Client: The surface this nanobody covers on Arabidopsis thaliana Dirigent protein 4 is a stretch of strand and several loops.

The target sequence is EYFSETRPITPKQLVVTNLHFFFHDTLTAPNPSAILIAKPTHTRGDNDSSPSPFGSLFALDDPLTVGPDPKSEKIGNARGMYVSSGKHVPTLTMYVDFGFTSGKFNGSSIAVFSRNTITEKEREVAVVGGRGRFRMARGVAQLNTYYVNLTNGDAIVEYNVTLYHY

The starting nanobody is QVQLVESGGALVQPGGSLRLSCAASGFTSSLLVYRWYRQAPGKEREWVAAILLSLDMTTYEDSVKGRFTISRDDARNTVYLQMNSLKPEDTAVYYCAASRYPGGGFSGVRDDYDHWGQGTQVTVSS

Backbone model:
Amino acid sequence: EYFSETRPITPKQLVVTNLHFFFHDTLTAPNPSAILIAKPTHTRGDNDSSPSPFGSLFALDDPLTVGPDPKSEKIGNARGMYVSSGKHVPTLTMYVDFGFTSGKFNGSSIAVFSRNTITEKEREVAVVGGRGRFRMARGVAQLNTYYVNLTNGDAIVEYNVTLYHY
Amino acid sequence: QVQLVESGGALVQPGGSLRLSCAASGFTSSLLVYRWYRQAPGKEREWVAAILLSLDMTTYEDSVKGRFTISRDDARNTVYLQMNSLKPEDTAVYYCAASRYPGGGFSGVRDDYDHWGQGTQVTVSS
């Protein structure tokens, strides 16, 4: 029998925190922030023999900044992975921790596990938890694709996050 | 299967204009990015222009900015390259390439996913 203990809790005031930042994903040398760690097979199960990125898996350590310029103030890193998970419509699934390294929330992070519908300029992803100041957090991030380099796929995404936590 | 067919290549005088077409057929509804490349005799293929359909974004190589314009006709699954103020240096075989993914943090791949046309010859000479 494992140890357990259950107690009633005192109600705590729920607060809302809004965050705004830019996420920078770079695949190009010499200093990529995201790397391919698994490739899809040549064949898909939909009778289309064309190559498809469905099943590609990336690891990432992407900087977060206050503005869209990569040289603007860095405030943290997004770390984790994403997988190309849309068989017919390009879609990523994100498994990413957004950690802050400056300011009021230095040392805290939020957890995103969510479908990311990259064919939409504006879309949302779910915030499913957090660490530090964001322990027990839940919420939503509104994503806006700010920039995509069409020769190499490097991208900048604007995040507007609404968090509920204590 | 996706197929791309370029057309519109011709012989034209310097300063002239030409419009290239890239017509797509097959599983075209999933294509997000069209790119134009060109290859002059004895040279490596070079990128010219691109359009990301889902975001209506266009980008151009520096030497063609202001002279070339990429556009689309969704009803015909066709992407165009309008080339104005043509120079002898623009002489090349022009290729259309298309993919389902723009690359980077959103789609993550440039290799092995491009569909290519056969090319169309553009010659600029007096």
């Amino acid at each position: 029998e494992y140890f357990s203990e259950t107690r009633p809790i005192t109600p705590k005031q729920l607060v809302v925190t809004n965050l705004h930042f830019f996420f920078h994903d770079t695949l190009t040398a010499p200093n990529p922030s995201a790397i391919l760690i698994a490739k899809p097979t040549h064949t898909r199960g939909d009778n289309d023999s064309s190559p498809s990125p469905f099943g590609s898996l990336f690891a990432l350590d992407d900087p977060l900044t206050v503005g869209p310029d990569p040289k603007s103030e860095k405030i943290g890193n997004a770390r984790g992975m994403y997988v190309s998970s849309g068989k017919h419509v390009p879609t990523l699934t994100m498994y990413v921790d957004f950690g802050f390294t400056s300011g009021k929330f230095n040392g805290s992070s939020i957890a995103v596990f969510s479908r990311n519908t990259i064919t939409e300029k504006e879309r949302e992803v779910a915030v499913v938890g957090g660490r530090g100041r964001f322990r027990m957090a839940r919420g939503v991030a509104q994503l806006n694709t700010y920039y995509v380099n069409l020769t190499n796929g490097d991208a900048i995404v604007e995040y507007n996050v609404t968090l509920y936590h204590y | 299967q996706v197929q791309l067919v370029e057309s519109g290549g011709a012989l034209v005088q310097p300063g002239g204009s030409l419009r290239l077409s890239c017509a797509a057929s097959g599983f075209t509804s999933s294509l997000l990015v069209y790119r134009w490349y060109r290859q002059a005799p004895g040279k490596e293929r070079e990128w010219v222009a691109a359009i990301l359909l889902s975001l209506d974004m266009t980008t151009y190589e520096d030497s063609v900015k202001g002279r070339f314009t990429i556009s689309r006709d969704d009803a015909r699954n066709t992407v165009y390259l309008q080339m104005n103020s043509l120079k002898p240096e623009d002489t090349a075989v022009y290729y259309c390439a298309a993919s389902r993914y723009p690359g980077g943090g959103f789609s993550g791949v440039r290799d092995d996913y491009d569909h290519w046309g056969q090319g169309t010859q553009v010659t600029v000479s007096s």

Consultant: Structures and binding outcomes here are all computed, not measured. Numbering runs sequentially along each chain, with no antibody scheme. Every mutation is in the binder, and each variant is compared with the baseline, the best design so far.

Client: Suppose someone swaps in Y101W. Is that an upgrade for binding?

Consultant: No, the prediction is more of a wash. In CDR3, tryptophan keeps tyrosine's contacts with target P53 and P90 and adds S52. The pose shifts, however, and binder R35 loses its hydrogen bond to the target's L150 backbone. The baseline stays.

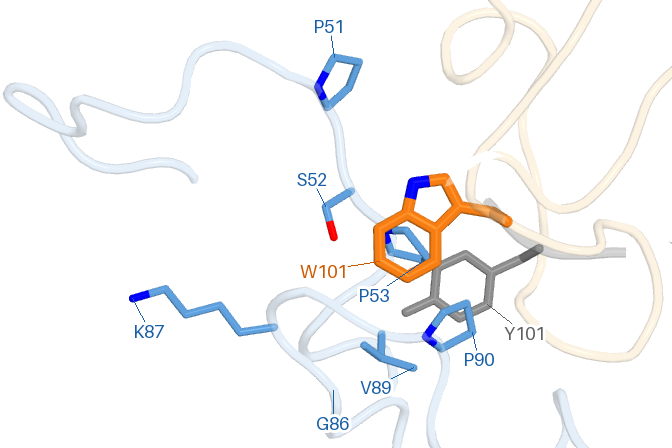
Y101W near target P53 and P90, with the old side chain gray, the new one orange and target residues blue. Throughout, dashed lines are the polar contacts of just the one model drawn; only those that persist from model to model count as bonds in the text.

Client: If we make T59N/V109G, do we lose affinity?

Consultant: No, predicted affinity rises greatly, and this becomes the baseline. In CDR2, asparagine still rests against target L150, and its amide adds a hydrogen bond to that residue's backbone. In CDR3, glycine gives up valine's contact with target P53. The new bond plausibly helps, though neither mutation is tested alone.

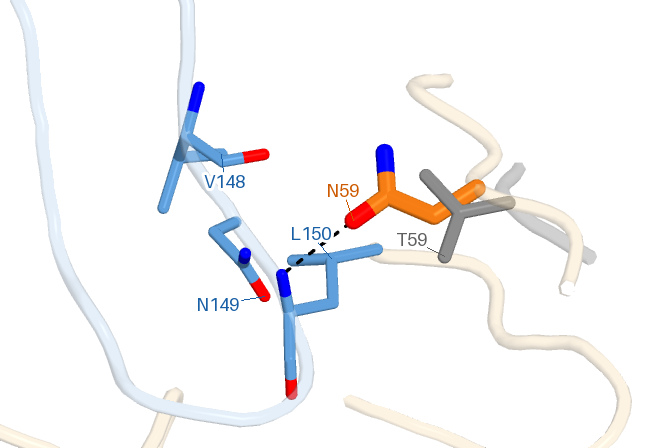
T59N beside target V148, N149 and L150.

Client: Is binding gained or reduced with S30N?

Consultant: Neither; it's about unchanged in the model, so serine stays. This CDR1 position goes from grazing target R44 to grazing H88, and is probably too peripheral for a small polar swap to matter.

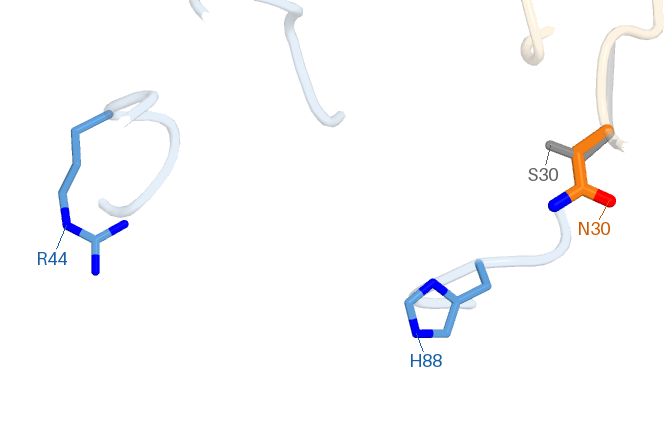
S30N with target R44 and H88.

Client: Is G103Y/H115S predicted to bind more strongly?

Consultant: No, it's predicted to bind more weakly and is set aside. In CDR3, glycine only brushes target G153, whereas tyrosine lies against it and P51, I118, V148 and L150. Serine loses histidine's faint touch on target S50. The pose shifts, and binder Y101 and Y113 leave target P53, so the added bulk may displace useful contacts.

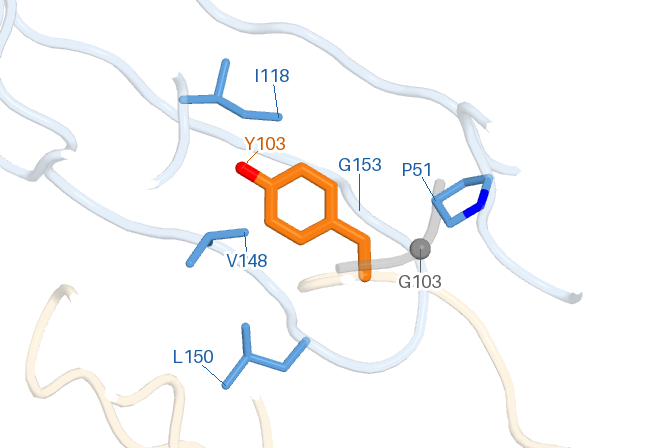
G103Y among target P51, I118, V148, L150 and G153.

Client: Does G108Y/R110Q outperform the baseline at binding?

Consultant: No, they're expected to perform alike, so neither CDR3 mutation is kept. Where glycine makes only glancing contact, tyrosine meets target L27 and F58 and hydrogen-bonds to the L27 backbone. Glutamine replaces a like-charge encounter with target K39 with a hydrogen bond. Both look helpful, so the contacts don't explain the tie.

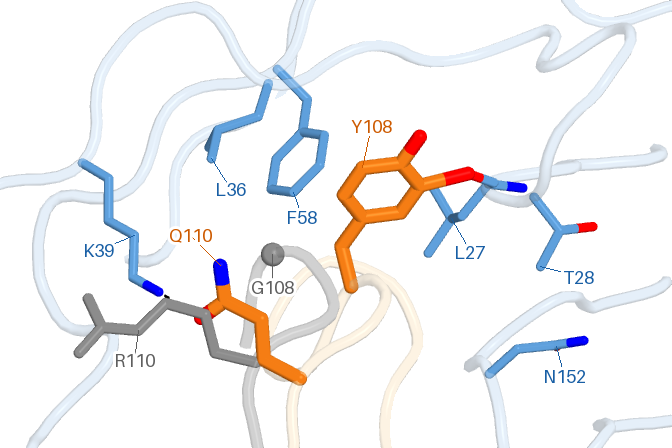
G108Y/R110Q near target L27, K39 and F58.

Client: Would M57R/R100S be an upgrade?

Consultant: No, a large predicted downgrade, and it's dropped. In the baseline, CDR2's M57 lies on target Y147 and V148, while CDR3's R100 forms a salt bridge with target D48, close to the like-charged R44. Putting charge on a hydrophobic patch or removing that bridge could hurt, but the variant's pose is too uncertain to tell.

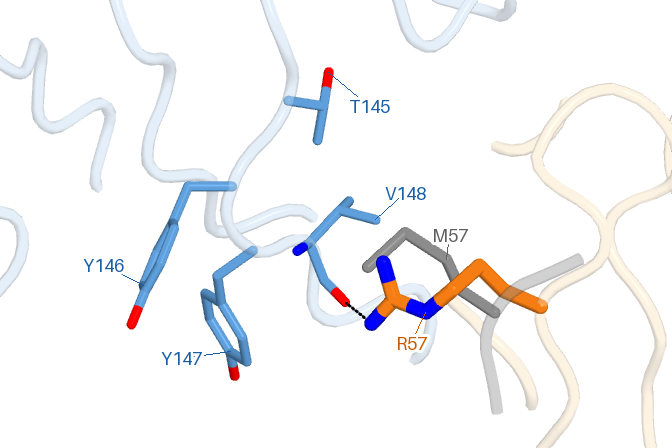
M57R by target Y147 and V148.

Client: If we make Y101W on the current baseline, do we lose affinity?

Consultant: No, computed affinity rises slightly, and it's carried forward. Tryptophan again adds target S52 to P53 and P90. This time binder R35 keeps its bond, and R100 gains one to the target's H88 backbone. Broad aromatic rings suit prolines, but the benefit seems to depend on the rest of the binder.

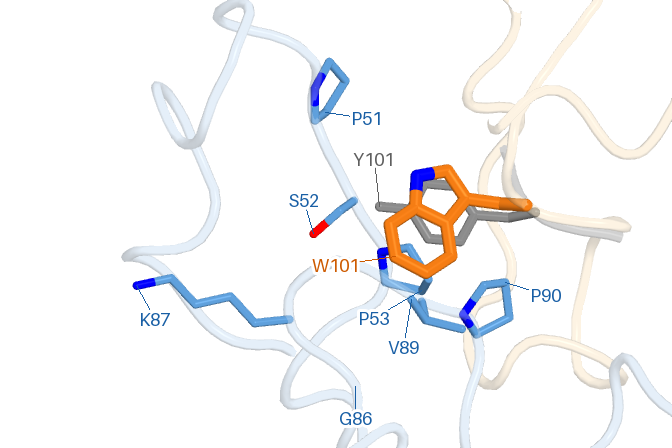
Y101W with target S52, P53 and P90.

Client: Is binding gained or reduced with L55T/N59E?

Consultant: Reduced, by prediction, so the baseline holds. In CDR2, leucine spans target E120, K121 and T145, while the shorter threonine reaches only K121. Glutamate keeps the bond to target L150 and adds one to Y147, but the pose moves. Lost packing or the new charge could be responsible.

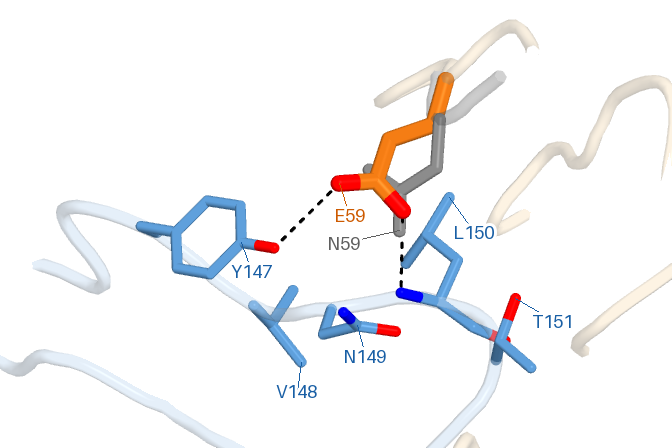
N59E beside target Y147 and L150.

Client: Is Y113R predicted to bind more strongly?

Consultant: No, it appears comparable in the model, and tyrosine stays. That CDR3 ring covers target P51, S52 and P53. Arginine, in a shifted pose, meets target S50 and hydrogen-bonds to the P51 backbone, perhaps an even trade.

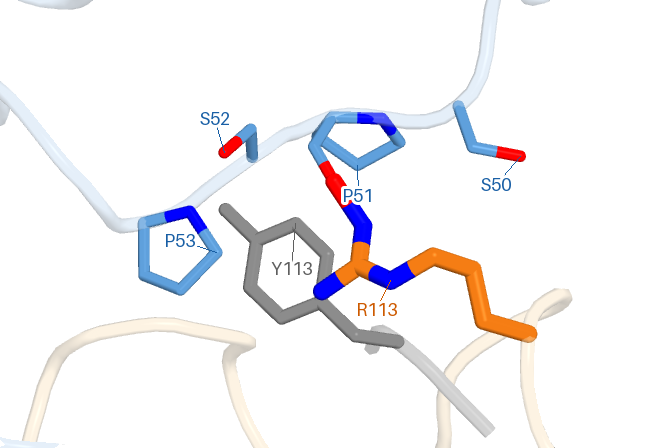
Y113R along target S50 to P53.

Client: Does F106G/R110L outperform the baseline?

Consultant: Yes, slightly, in predicted binding, and it becomes the baseline. Glycine surrenders phenylalanine's contacts with target I118, T145, V148 and G153, while position 110 has no stable contact before or after. As the pose shifts, binder W101 reaches target I118 and T119 but leaves P53, and binder P102 moves from target P90 to V148. CDR3 may be settling into the vacated space.

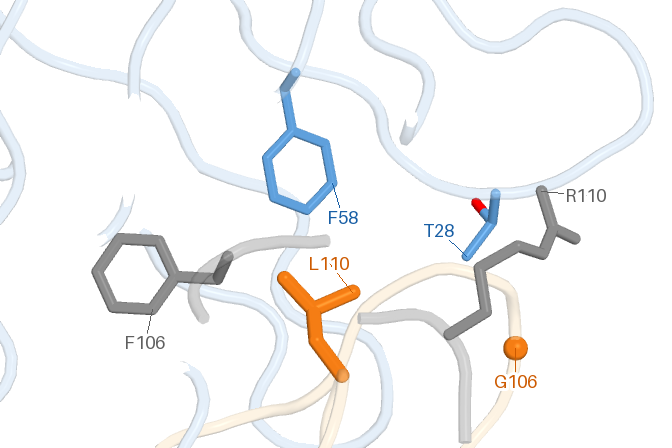
F106G/R110L with target T28 and F58, the old binder overlaid on the new pose.

Client: Suppose someone swaps in T58M/N59F. An upgrade?

Consultant: No, a large computed downgrade, so it's discarded. Methionine loses threonine's marginal contact with target L150. Phenylalanine touches target V148 and L150, but its ring cannot make asparagine's hydrogen bond. The pose shifts, binder R35 and A50 lose target L150, and framework W47 loses target T151, suggesting that this whole patch is disturbed.

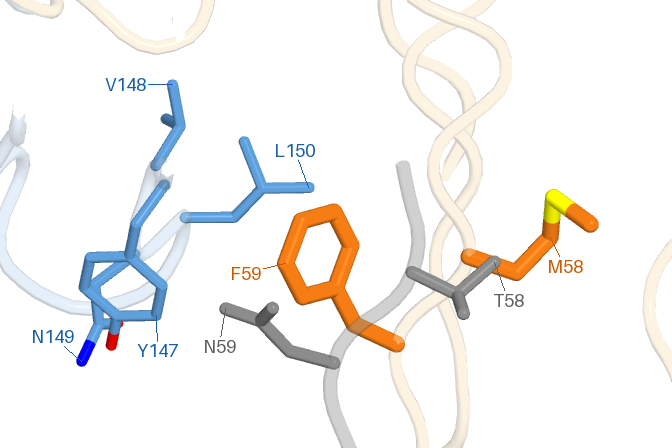
T58M/N59F near target V148 and L150.

Client: If we make N59T/R100S, do we lose affinity?

Consultant: Yes, predicted affinity falls sharply, and the baseline stands. The binder takes a different pose, with threonine scarcely reaching target L150 and asparagine's bond gone. Serine retains arginine's contact with target P53 but loses P90 and the H88 backbone bond. Either loss could matter.

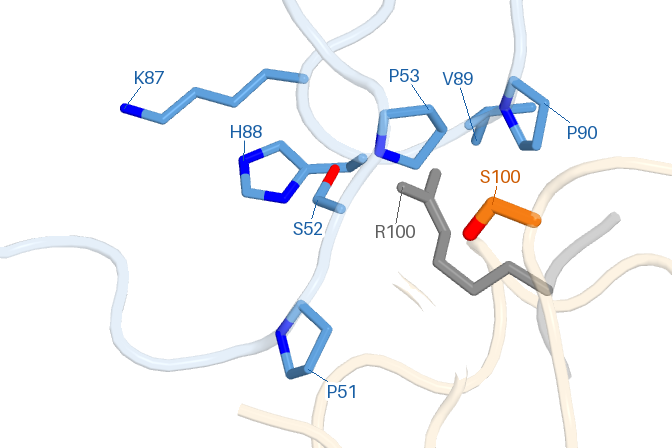
R100S near target P53, H88 and P90.

Client: Is binding gained or reduced with S54H/L110W?

Consultant: Greatly reduced in the model, so neither is kept. In CDR2, histidine keeps serine's contact with target T119 and bonds to the I118 backbone. Tryptophan reaches target L36, P53, S56 and F58, where leucine has no lasting contact. Yet binder L55, R100 and W101 each lose a contact as the pose shifts, so the larger residues may pull the binder out of place.

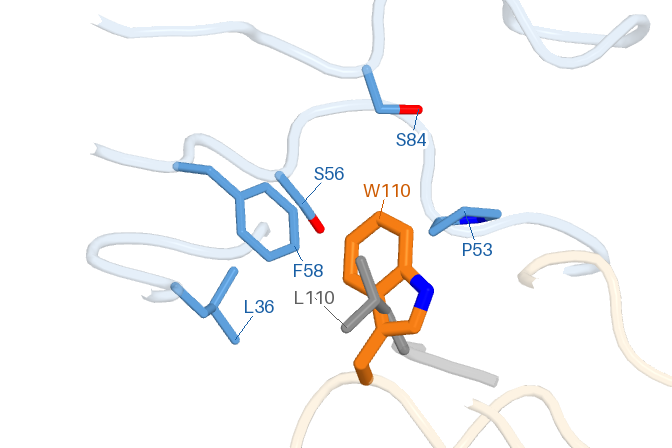
L110W among target L36, P53, S56 and F58.

Client: Is L52M/D111F predicted to bind more strongly?

Consultant: No, predicted binding is comparable, and the baseline stays. In CDR2, methionine sits on target L150 as leucine does. In CDR3, phenylalanine contacts target K39 and P53, where aspartate only skims P51 to P53. The pose shifts, and losses such as binder R100's bond to target H88 may offset that.

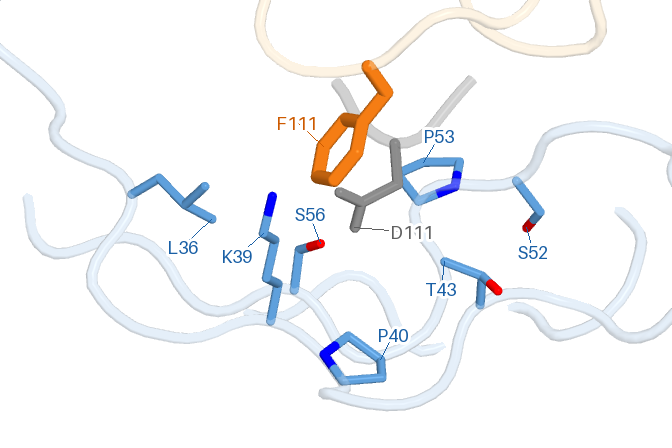
D111F near target K39 and P53.

Client: Which design ranks highest overall?

Consultant: The one carrying T59N/Y101W/F106G/V109G/R110L. It's predicted to bind far better than the start, with moderate confidence in the modelled interface.

Its sequence is QVQLVESGGALVQPGGSLRLSCAASGFTSSLLVYRWYRQAPGKEREWVAAILLSLDMTNYEDSVKGRFTISRDDARNTVYLQMNSLKPEDTAVYYCAASRWPGGGGSGGLDDYDHWGQGTQVTVSS

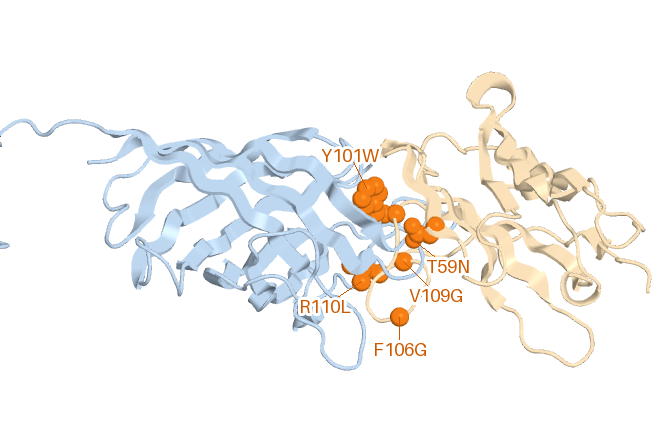
The final complex, with the target pale blue, the binder pale orange and side chains that differ from the start as orange spheres.

Client: What does this target want from a binder?

Consultant: The predictions favor a close fit around target L150: binder R35 and N59 hydrogen-bonding to its backbone, nonpolar A50 and L52 against it, and W47 on neighboring target T151. Binder L55 and M57 supply hydrophobic side chains for target T145 and V148.

In CDR3, they favor arginine at 100, reaching the target's H88 backbone, and an aromatic residue at 101, on target P90. Binder P102 covers target V148, binder G104 pairs backbones with target N152, and glycine suffices at 106 and 109.

They disfavor variants that replace binder N59, shorten L55 or R100, put charge at 57, or add large rings at 54, 103 or 110. Those mutations all come in pairs, so individual blame is uncertain. Extra contacts alone are a poor guide, especially when the pose moves and existing ones are lost.